This example concerns a BON domain-containing protein from Enterobacterales and a small two-helix binder designed against it.

Target sequence: AKVDGSELVYNEVRQGTPIDLGTASKDAWITTKVRSKLLTSDAVKSANIKVITENGEIFLLGVVTRQEGAAAAKVASETDGAKKVTTAFTWLN

Starting binder sequence: MKKINFREFLEKIEEFQEEIEKMADEMRSGGGFSREEFKKTLEKFFEEGDEELAEAEEADEES

The structures described here are computed models, and every reported effect on binding comes from a computed judgment of the interface, not from a measurement.

The first trial put lysine in place of Leu53, on the binder's second helix. The mutation was predicted to be tolerated, with no real change in either direction, so the starting design remained the working design. Leu53 had rested against the target's Lys26, and Lys53 did the same. Two like charges now sat near each other, but lysine also has a long hydrocarbon stretch, which may be why the contact survived. Elsewhere, the binder's Phe6 exchanged a contact with the target's Ser25 for one with Lys26, and Arg35 gained one with Thr40.

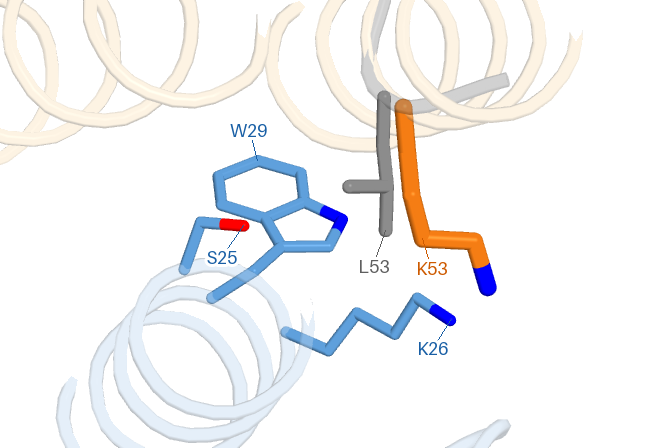
Close-up of lysine in place of Leu53, with the old side chain in gray, the new one in orange and the target's Ser25, Lys26 and Trp29 in blue. These views use one predicted model apiece and draw its polar contacts as dashes; only those that persist from model to model count as bonds in the text.

The next trial placed serine at the binder's first residue, in place of Met1. This was predicted to be advantageous, and the serine was carried forward into the working design. The contacts do not explain the gain. Met1 lay in the loop at the start of the chain and had no lasting contact with the target, and Ser1 had none either. Serine is smaller and more polar than methionine, but nothing in the model links that difference to the interface.

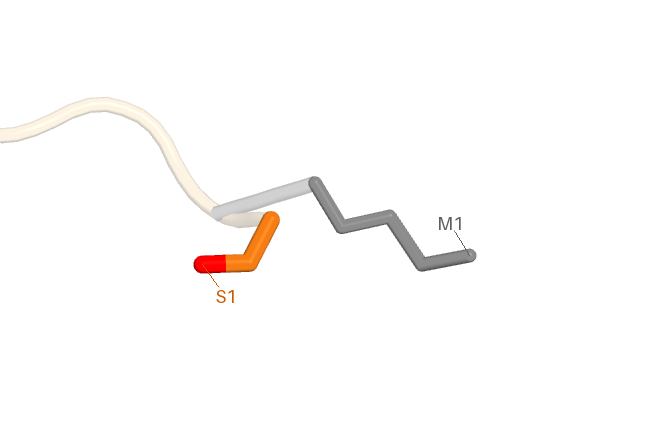
Close-up of serine in place of Met1, where no target residue is close enough to be drawn.

The third trial made two mutations on helix 2: glutamate in place of Phe46 and tyrosine in place of Leu53. Together they were expected to hurt binding, and the working design stayed as it was. Phe46 had covered a broad patch of the target formed by Trp29, Lys33, Ser36 and Lys37. Glu46 kept contact with Lys33 and formed a salt bridge with Lys37, but lost the rest. Tyr53 still touched Lys26 and added Ser25, while the binder's Glu57 lost its salt bridge with Lys26. A likely reading is that one charge pair did not make up for the wide aromatic contact, though the trial cannot separate the two mutations.

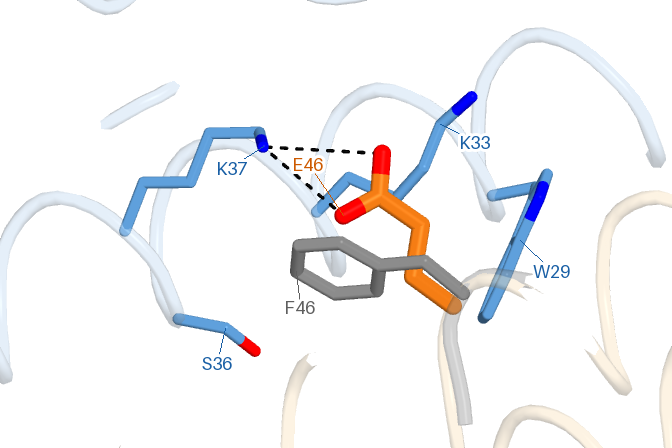
Close-up of glutamate in place of Phe46, with the target's Trp29, Lys33, Ser36 and Lys37 drawn.

The fourth trial combined lysine in place of Arg28, near the end of helix 1, with methionine in place of Glu57, on helix 2. The pair was predicted to be tolerated, leaving binding about level, and neither mutation was kept. Arg28 had only grazed the target's Leu39, and Lys28, with the same positive charge, did likewise. Glu57 had both touched Lys26 and paired with its charge; Met57 kept the touch and lost the salt bridge. That charge pair therefore seems to have contributed little, at least in this combination.

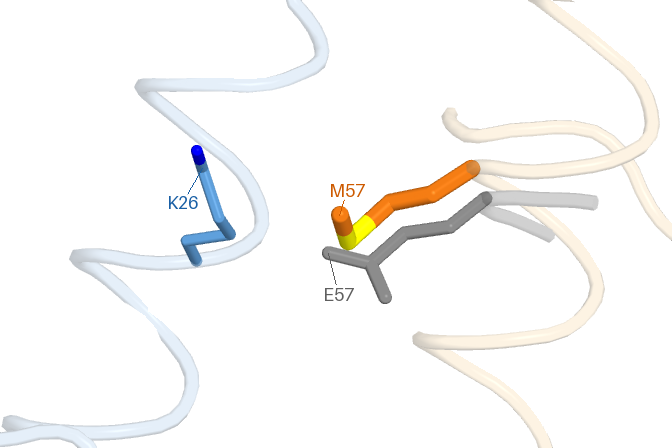
Close-up of methionine in place of Glu57, with the target's Lys26 drawn.

In the fifth trial, isoleucine took the place of Phe45 and tyrosine the place of Phe46, side by side on helix 2. The modelled interface improved, and both mutations entered the working design. Phe45 had scarcely reached the target's Trp29, whereas Ile45 rested firmly against it. Tyr46 gave up Phe46's contact with Trp29 but stayed against Lys33, Ser36 and Lys37, and it added hydrogen bonds to Ser36 and to the backbone of Lys37. Tyrosine probably suited this patch because it offers an aromatic ring and a polar hydroxyl together. How much of the gain belongs to each mutation is not known.

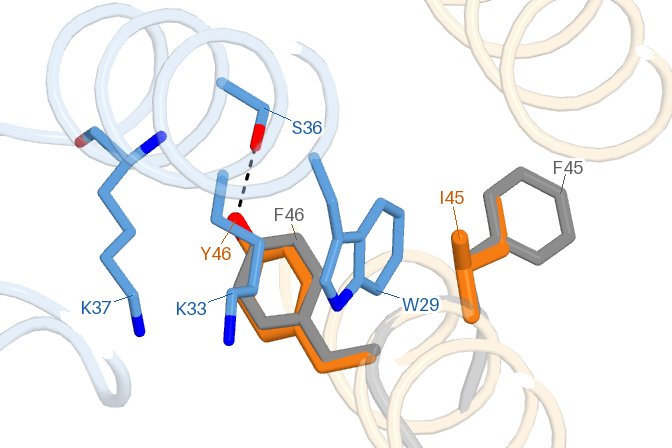
Close-up of isoleucine in place of Phe45 and tyrosine in place of Phe46, with the target's Trp29, Lys33, Ser36 and Lys37 drawn.

The sixth trial turned to helix 1, with glutamine in place of Phe9 and alanine in place of Phe16. The pair was predicted to be severely damaging, and the working design was left unchanged. Phe9 had lain against the target's Ser25 and Trp29, and Phe16 against Trp29. Gln9 only grazed Ser25, and Ala16 was too short to reach the target at all. Leu53 picked up contacts with Ser25 and Trp29, but these did not rescue the design. Removing two aromatic side chains from around Trp29 at once is the probable cause; which loss mattered more cannot be told from this trial.

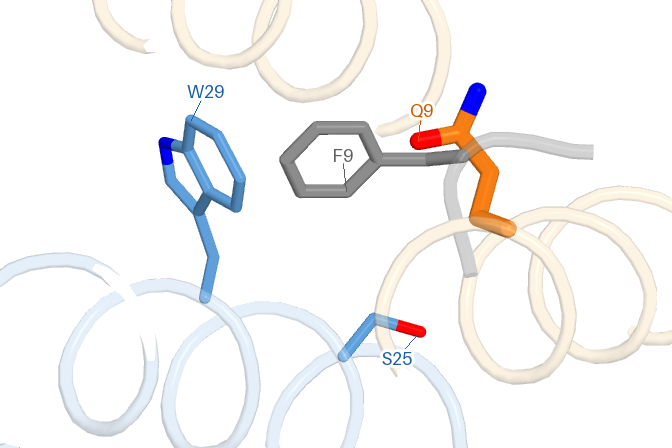
Close-up of glutamine in place of Phe9, with the target's Ser25 and Trp29 drawn.

The seventh trial changed Phe16 alone, putting tryptophan in its place. The effect on binding was predicted to be close to nil, and Phe16 stayed in the working design. Both side chains rested against the target's Trp29, and Arg35 gained a contact with Thr40. Since tryptophan is also a large aromatic, the swap preserved the character of the contact, and the extra size seems to have brought nothing.

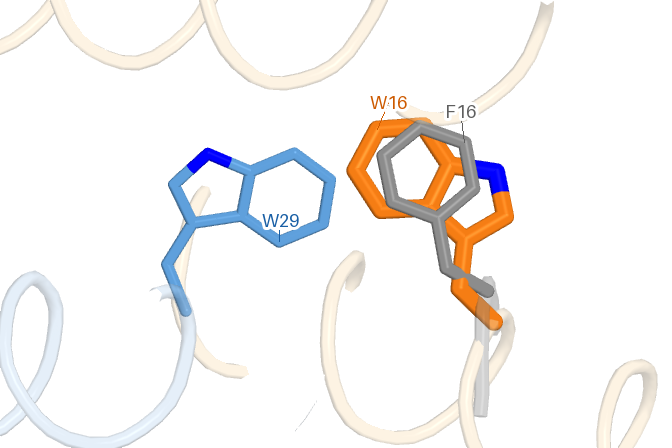
Close-up of tryptophan in place of Phe16, with the target's Trp29 drawn.

The eighth trial paired methionine in place of Ile20, on helix 1, with valine in place of Phe38, on helix 2. The modelled interface deteriorated, and the working design kept Ile20 and Phe38. Met20 reached further than Ile20 had, touching the target's Arg35 and Leu39 as well as Ser36. Val38 kept Phe38's contact with Thr40 but lost the one with Leu39. The shorter, non-aromatic valine may have covered this end of the site less well, although the two mutations were never separated. More contacts at position 20 did not bring a better result.

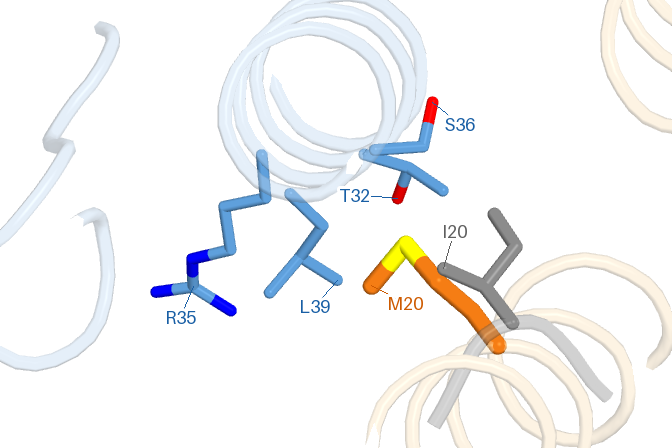
Close-up of methionine in place of Ile20, with the old binder laid onto the new pose and the target's Thr32, Arg35, Ser36 and Leu39 drawn.

The ninth trial put alanine in place of Asp50 and valine in place of Leu53, both on helix 2. This was expected to hurt binding badly, and neither mutation was adopted. In the working design, Asp50 made a hydrogen bond to the target's Trp29 and a salt bridge with Lys33, despite having the like-charged Asp80 nearby. Leu53 rested against Lys26. The variant could not be placed on the target with any confidence, so its new contacts cannot be read. Alanine can supply neither the charge nor the hydrogen bond of Asp50, which is a plausible but unproven reason for the large loss.

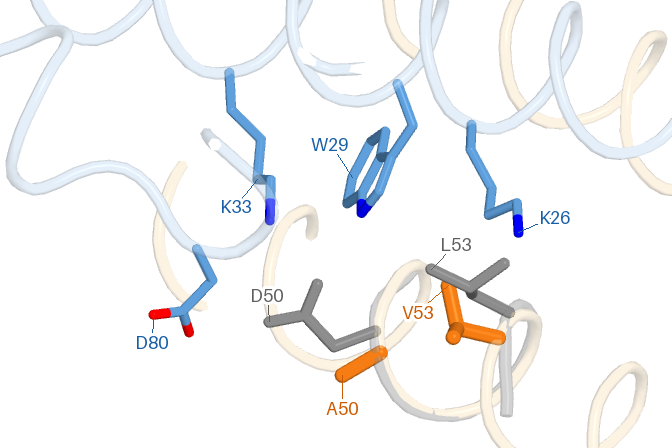
Close-up of alanine in place of Asp50 and valine in place of Leu53, with the variant laid onto the earlier design's pose and the target's Lys26, Trp29, Lys33 and Asp80 drawn.

The tenth trial introduced two large aromatics: tryptophan in place of Ile13, on helix 1, and tyrosine in place of Gly49, on helix 2. The combination was predicted to be highly damaging, and the working design did not change. On paper the contacts looked rich. Trp13 stayed against the target's Ala28 and Trp29 and gained hydrogen bonds to Thr32 and to the backbone of Ala28, though it lost Ile13's contact with Ser25. Tyr49 rested on Trp29, which Gly49 had only grazed. Tyr46, however, lost its hydrogen bond to the backbone of Lys37. So much added bulk may have fitted poorly between the two proteins; the contact list alone does not account for the loss.

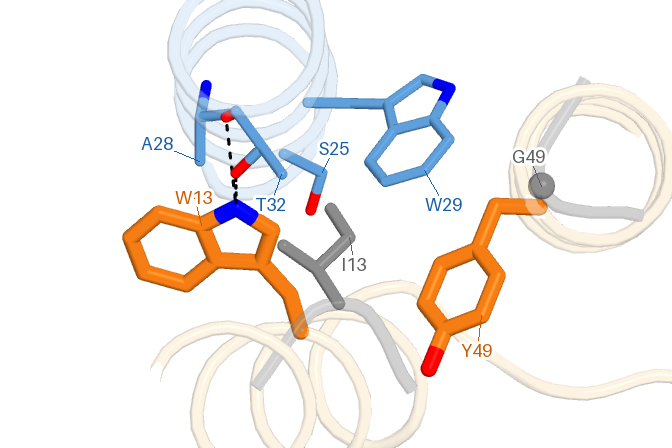
Close-up of tryptophan in place of Ile13 and tyrosine in place of Gly49, with the target's Ser25, Ala28, Trp29 and Thr32 drawn.

The eleventh trial set alanine in place of Leu42 and glutamate in place of Tyr46, both on helix 2. It was predicted to be damaging, and both original residues were retained. Leu42 had rested against the target's Ser36, which Ala42 hardly reached. Glu46 kept contact with Lys33 and formed a salt bridge with Lys37, but Tyr46's contacts and hydrogen bonds at Ser36 and the Lys37 backbone were gone. As in the earlier trial with glutamate here, an attractive charge among lysines did not offset what was lost, though again a second mutation shared the result.

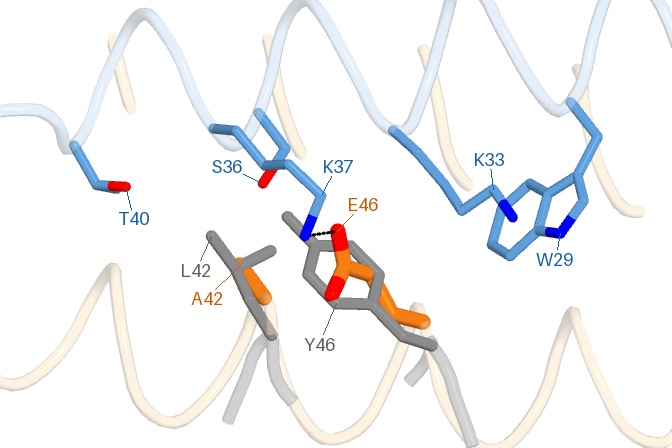
Close-up of alanine in place of Leu42 and glutamate in place of Tyr46, with the target's Trp29, Lys33, Ser36, Lys37 and Thr40 drawn.

The twelfth trial used glutamine twice, in place of Phe16 on helix 1 and in place of Glu57 on helix 2. Binding was predicted to hold at about the same level, and the working design stood. Yet both positions lost their hold on the target: Phe16 its contact with Trp29, and Glu57 its salt bridge with Lys26. Small contacts came and went elsewhere, including a new one between the binder's Phe6 and the target's Ser25. The simplest inference is that neither lost contact was essential while the neighboring residues remained.

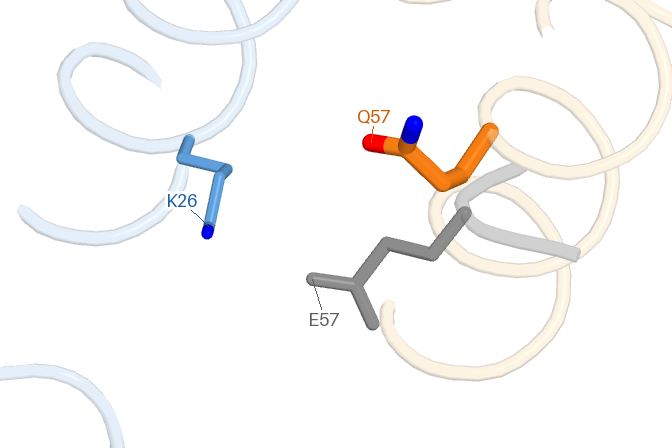
Close-up of glutamine in place of Glu57, with the target's Lys26 drawn.

The thirteenth trial placed glycine at position 16, in place of Phe16, and tyrosine in place of Glu43 on helix 2. This pair was expected to hurt, and it was set aside. Gly16 had no side chain with which to touch Trp29, while Tyr43 only skimmed the target's Lys37, where Glu43 had made no contact. Arg35 also lost a hydrogen bond to the backbone of Leu39. The contacts do not settle the cause, because Gln16 had given up the same Trp29 contact without a predicted penalty.

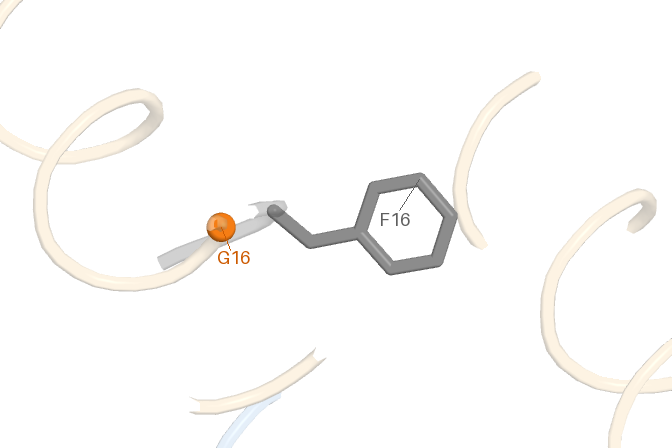
Close-up of glycine in place of Phe16, with the old binder laid onto the new pose and no target residue close enough to be drawn.

The fourteenth trial put tyrosine in place of Phe6, on helix 1, and methionine in place of Phe33, in the loop between the helices. It was predicted to be advantageous, and both mutations joined the working design. Phe6 had rested against the target's Leu21 and Gly22; Tyr6 kept both and added Ser25. Nearby, Leu10 gained a contact with Leu21. Neither Phe33 nor Met33 touched the target. Tyrosine's added polarity may suit a spot where a serine lies beside hydrophobic surface, but the contribution of Met33 remains unknown.

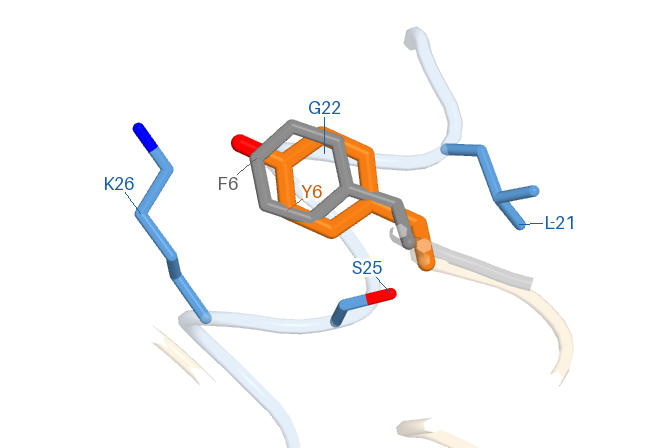
Close-up of tyrosine in place of Phe6, with the target's Leu21, Gly22, Ser25 and Lys26 drawn.

The fifteenth trial replaced Arg35, near the start of helix 2, with threonine. The change was predicted to be tolerated, with binding about even, and arginine stayed in the working design. Arg35 had made a salt bridge with the target's Asp42 and a hydrogen bond to the backbone of Thr40. The short, uncharged Thr35 merely brushed Thr40, and Tyr46 lost some of its contacts too. The salt bridge thus appears to have added little to the predicted binding, perhaps because it sat at the margin of the site.

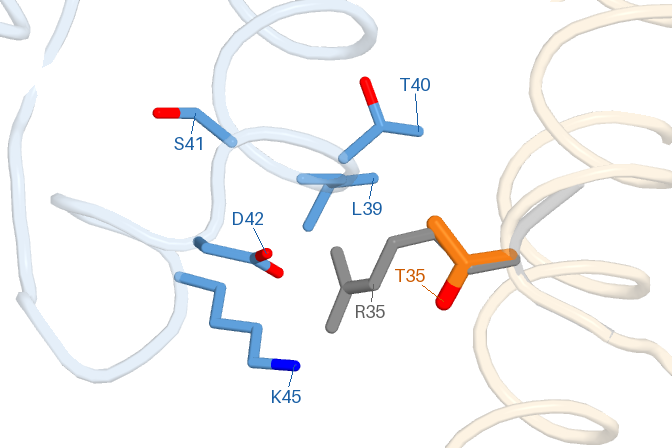
Close-up of threonine in place of Arg35, with the target's Leu39, Thr40, Ser41, Asp42 and Lys45 drawn.

The sixteenth trial combined valine in place of Ile13 with lysine in place of Leu53. Predicted binding was essentially unchanged, and neither mutation was taken up. Val13, only slightly smaller than Ile13 and just as hydrophobic, still rested on the target's Ala28 and Trp29. Lys53 stayed against Lys26, as it had when tried alone. Tyr6 and Leu10 each lost a contact, with Ser25 and Leu21 respectively, at no evident cost.

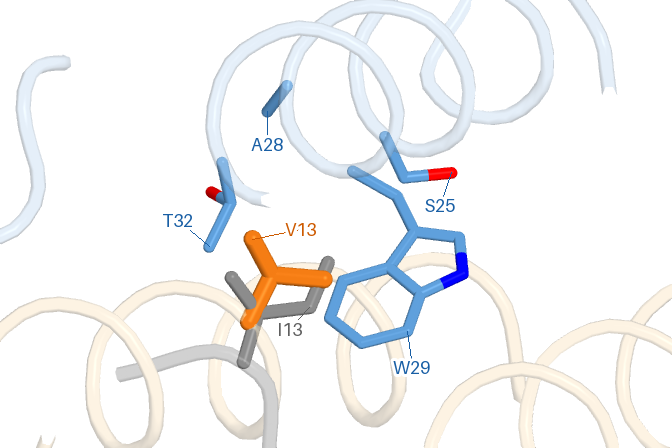
Close-up of valine in place of Ile13, with the target's Ser25, Ala28, Trp29 and Thr32 drawn.

The seventeenth trial put tyrosine in place of Leu10, on helix 1, and threonine in place of Tyr46, on helix 2. The modelled interface deteriorated sharply, and the working design kept both original residues. Leu10 had sat against the target's Leu21 and Ser25; the larger Tyr10 turned up against Ala24, Ser25 and Ala28 instead. Thr46 touched only Lys33, losing Ser36, Lys37 and both hydrogen bonds. Tyr6, Ile20 and Arg35 each lost a contact as well. Threonine is too small to cover what tyrosine had covered, which probably contributed, but the share due to Tyr10 is unclear.

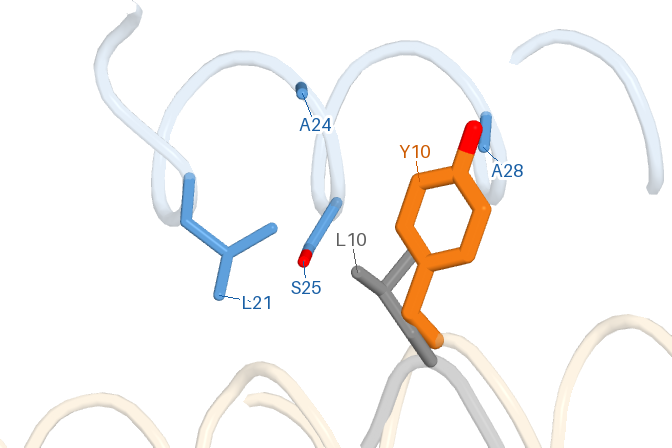
Close-up of tyrosine in place of Leu10, with the target's Leu21, Ala24, Ser25 and Ala28 drawn.

The eighteenth trial put glutamine in place of Ser63, the binder's last residue. The mutation was predicted to be neutral, and Ser63 stayed. It lay in a loop with no lasting contact with the target, and Gln63 made none either. Exchanging one uncharged polar residue for another, away from the interface, gave little reason for binding to change.

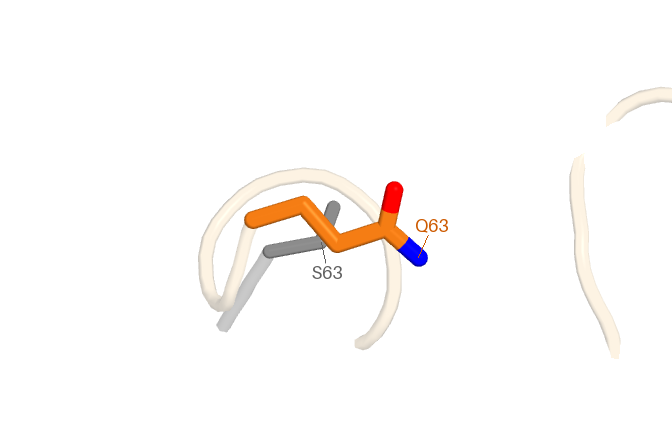
Close-up of glutamine in place of Ser63, where no target residue is close enough to be drawn.

The nineteenth trial placed glutamine in place of Tyr46 and phenylalanine in place of Gly49, both on helix 2. The pair was predicted to be damaging, and the working design was kept. Gln46 touched the target's Trp29 and Lys33 but lost Ser36, Lys37 and both of Tyr46's hydrogen bonds. Phe49 rested on Trp29, where Gly49 had only grazed it. Leu10, Ile20 and Arg35 each lost a contact or hydrogen bond. Polarity without an aromatic ring seems not to have been enough at position 46, though Phe49 may also have played a part.

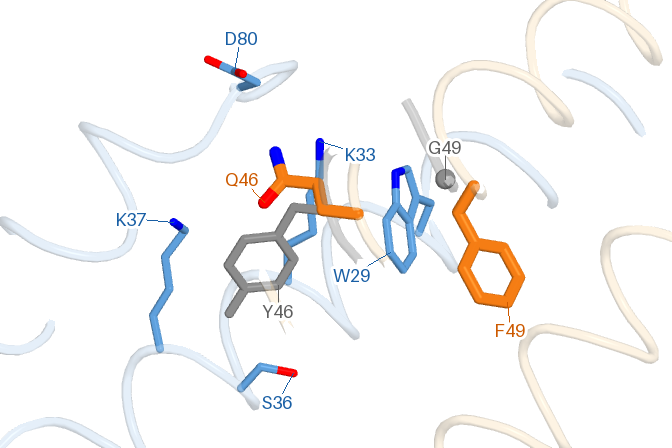
Close-up of glutamine in place of Tyr46 and phenylalanine in place of Gly49, with the target's Trp29, Lys33, Ser36, Lys37 and Asp80 drawn.

That was the last trial. The best design overall was the one reached in the fourteenth, which carried Ser1, Tyr6, Met33, Ile45 and Tyr46, and its predicted binding was far better than that of the starting design.

Final binder sequence: SKKINYREFLEKIEEFQEEIEKMADEMRSGGGMSREEFKKTLEKIYEEGDEELAEAEEADEES

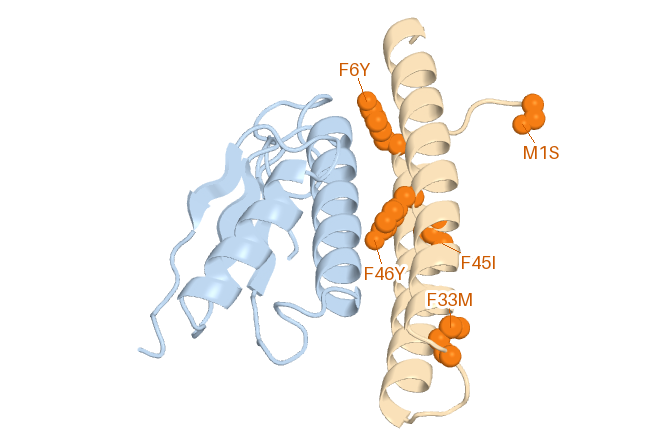
The whole final complex, with the target in pale blue, the binder in pale orange and the side chains that differ from the start shown as orange spheres.

Taken together, the predictions favor a binder that lays two helices along the target's helical surface, with hydrophobic and aromatic side chains around Trp29 and polar groups where serines and lysines line the edge. Position 46 carries the clearest lesson. Tyrosine there, facing Lys33, Ser36 and Lys37, was part of an improvement, while glutamate, threonine and glutamine all appeared in weaker designs, always alongside another mutation. An aromatic ring with a hydroxyl is the best-supported choice.

On helix 1, position 6 favors an aromatic against Leu21 and Gly22, with tyrosine also reaching Ser25. Position 13 accepts a medium-sized hydrophobic residue, isoleucine or valine, against Ala28 and Trp29. Phe9 and Leu10 are best kept, since their replacements came in pairs that were predicted to do great harm. Position 16 is more forgiving: tryptophan was tolerated, as was glutamine in a pair, so its contact with Trp29 is not indispensable.

On helix 2, Asp50 is worth keeping for its links to Trp29 and Lys33, and Phe38 and Leu42 for their hydrophobic cover, though none of these was tested alone. The salt bridges from Arg35 to Asp42 and from Glu57 to Lys26 look optional, and position 53 tolerates either leucine or lysine.

What the predictions advise against is trading broad contact for a single charge pair at position 46, stripping several aromatics from around Trp29 at once, and adding large aromatics at positions 13 and 49 merely to gain contacts. A longer contact list was not a reliable sign of a better design. Nor was a lack of contact proof that a position is irrelevant, since serine at position 1 was predicted to help for reasons the model does not show.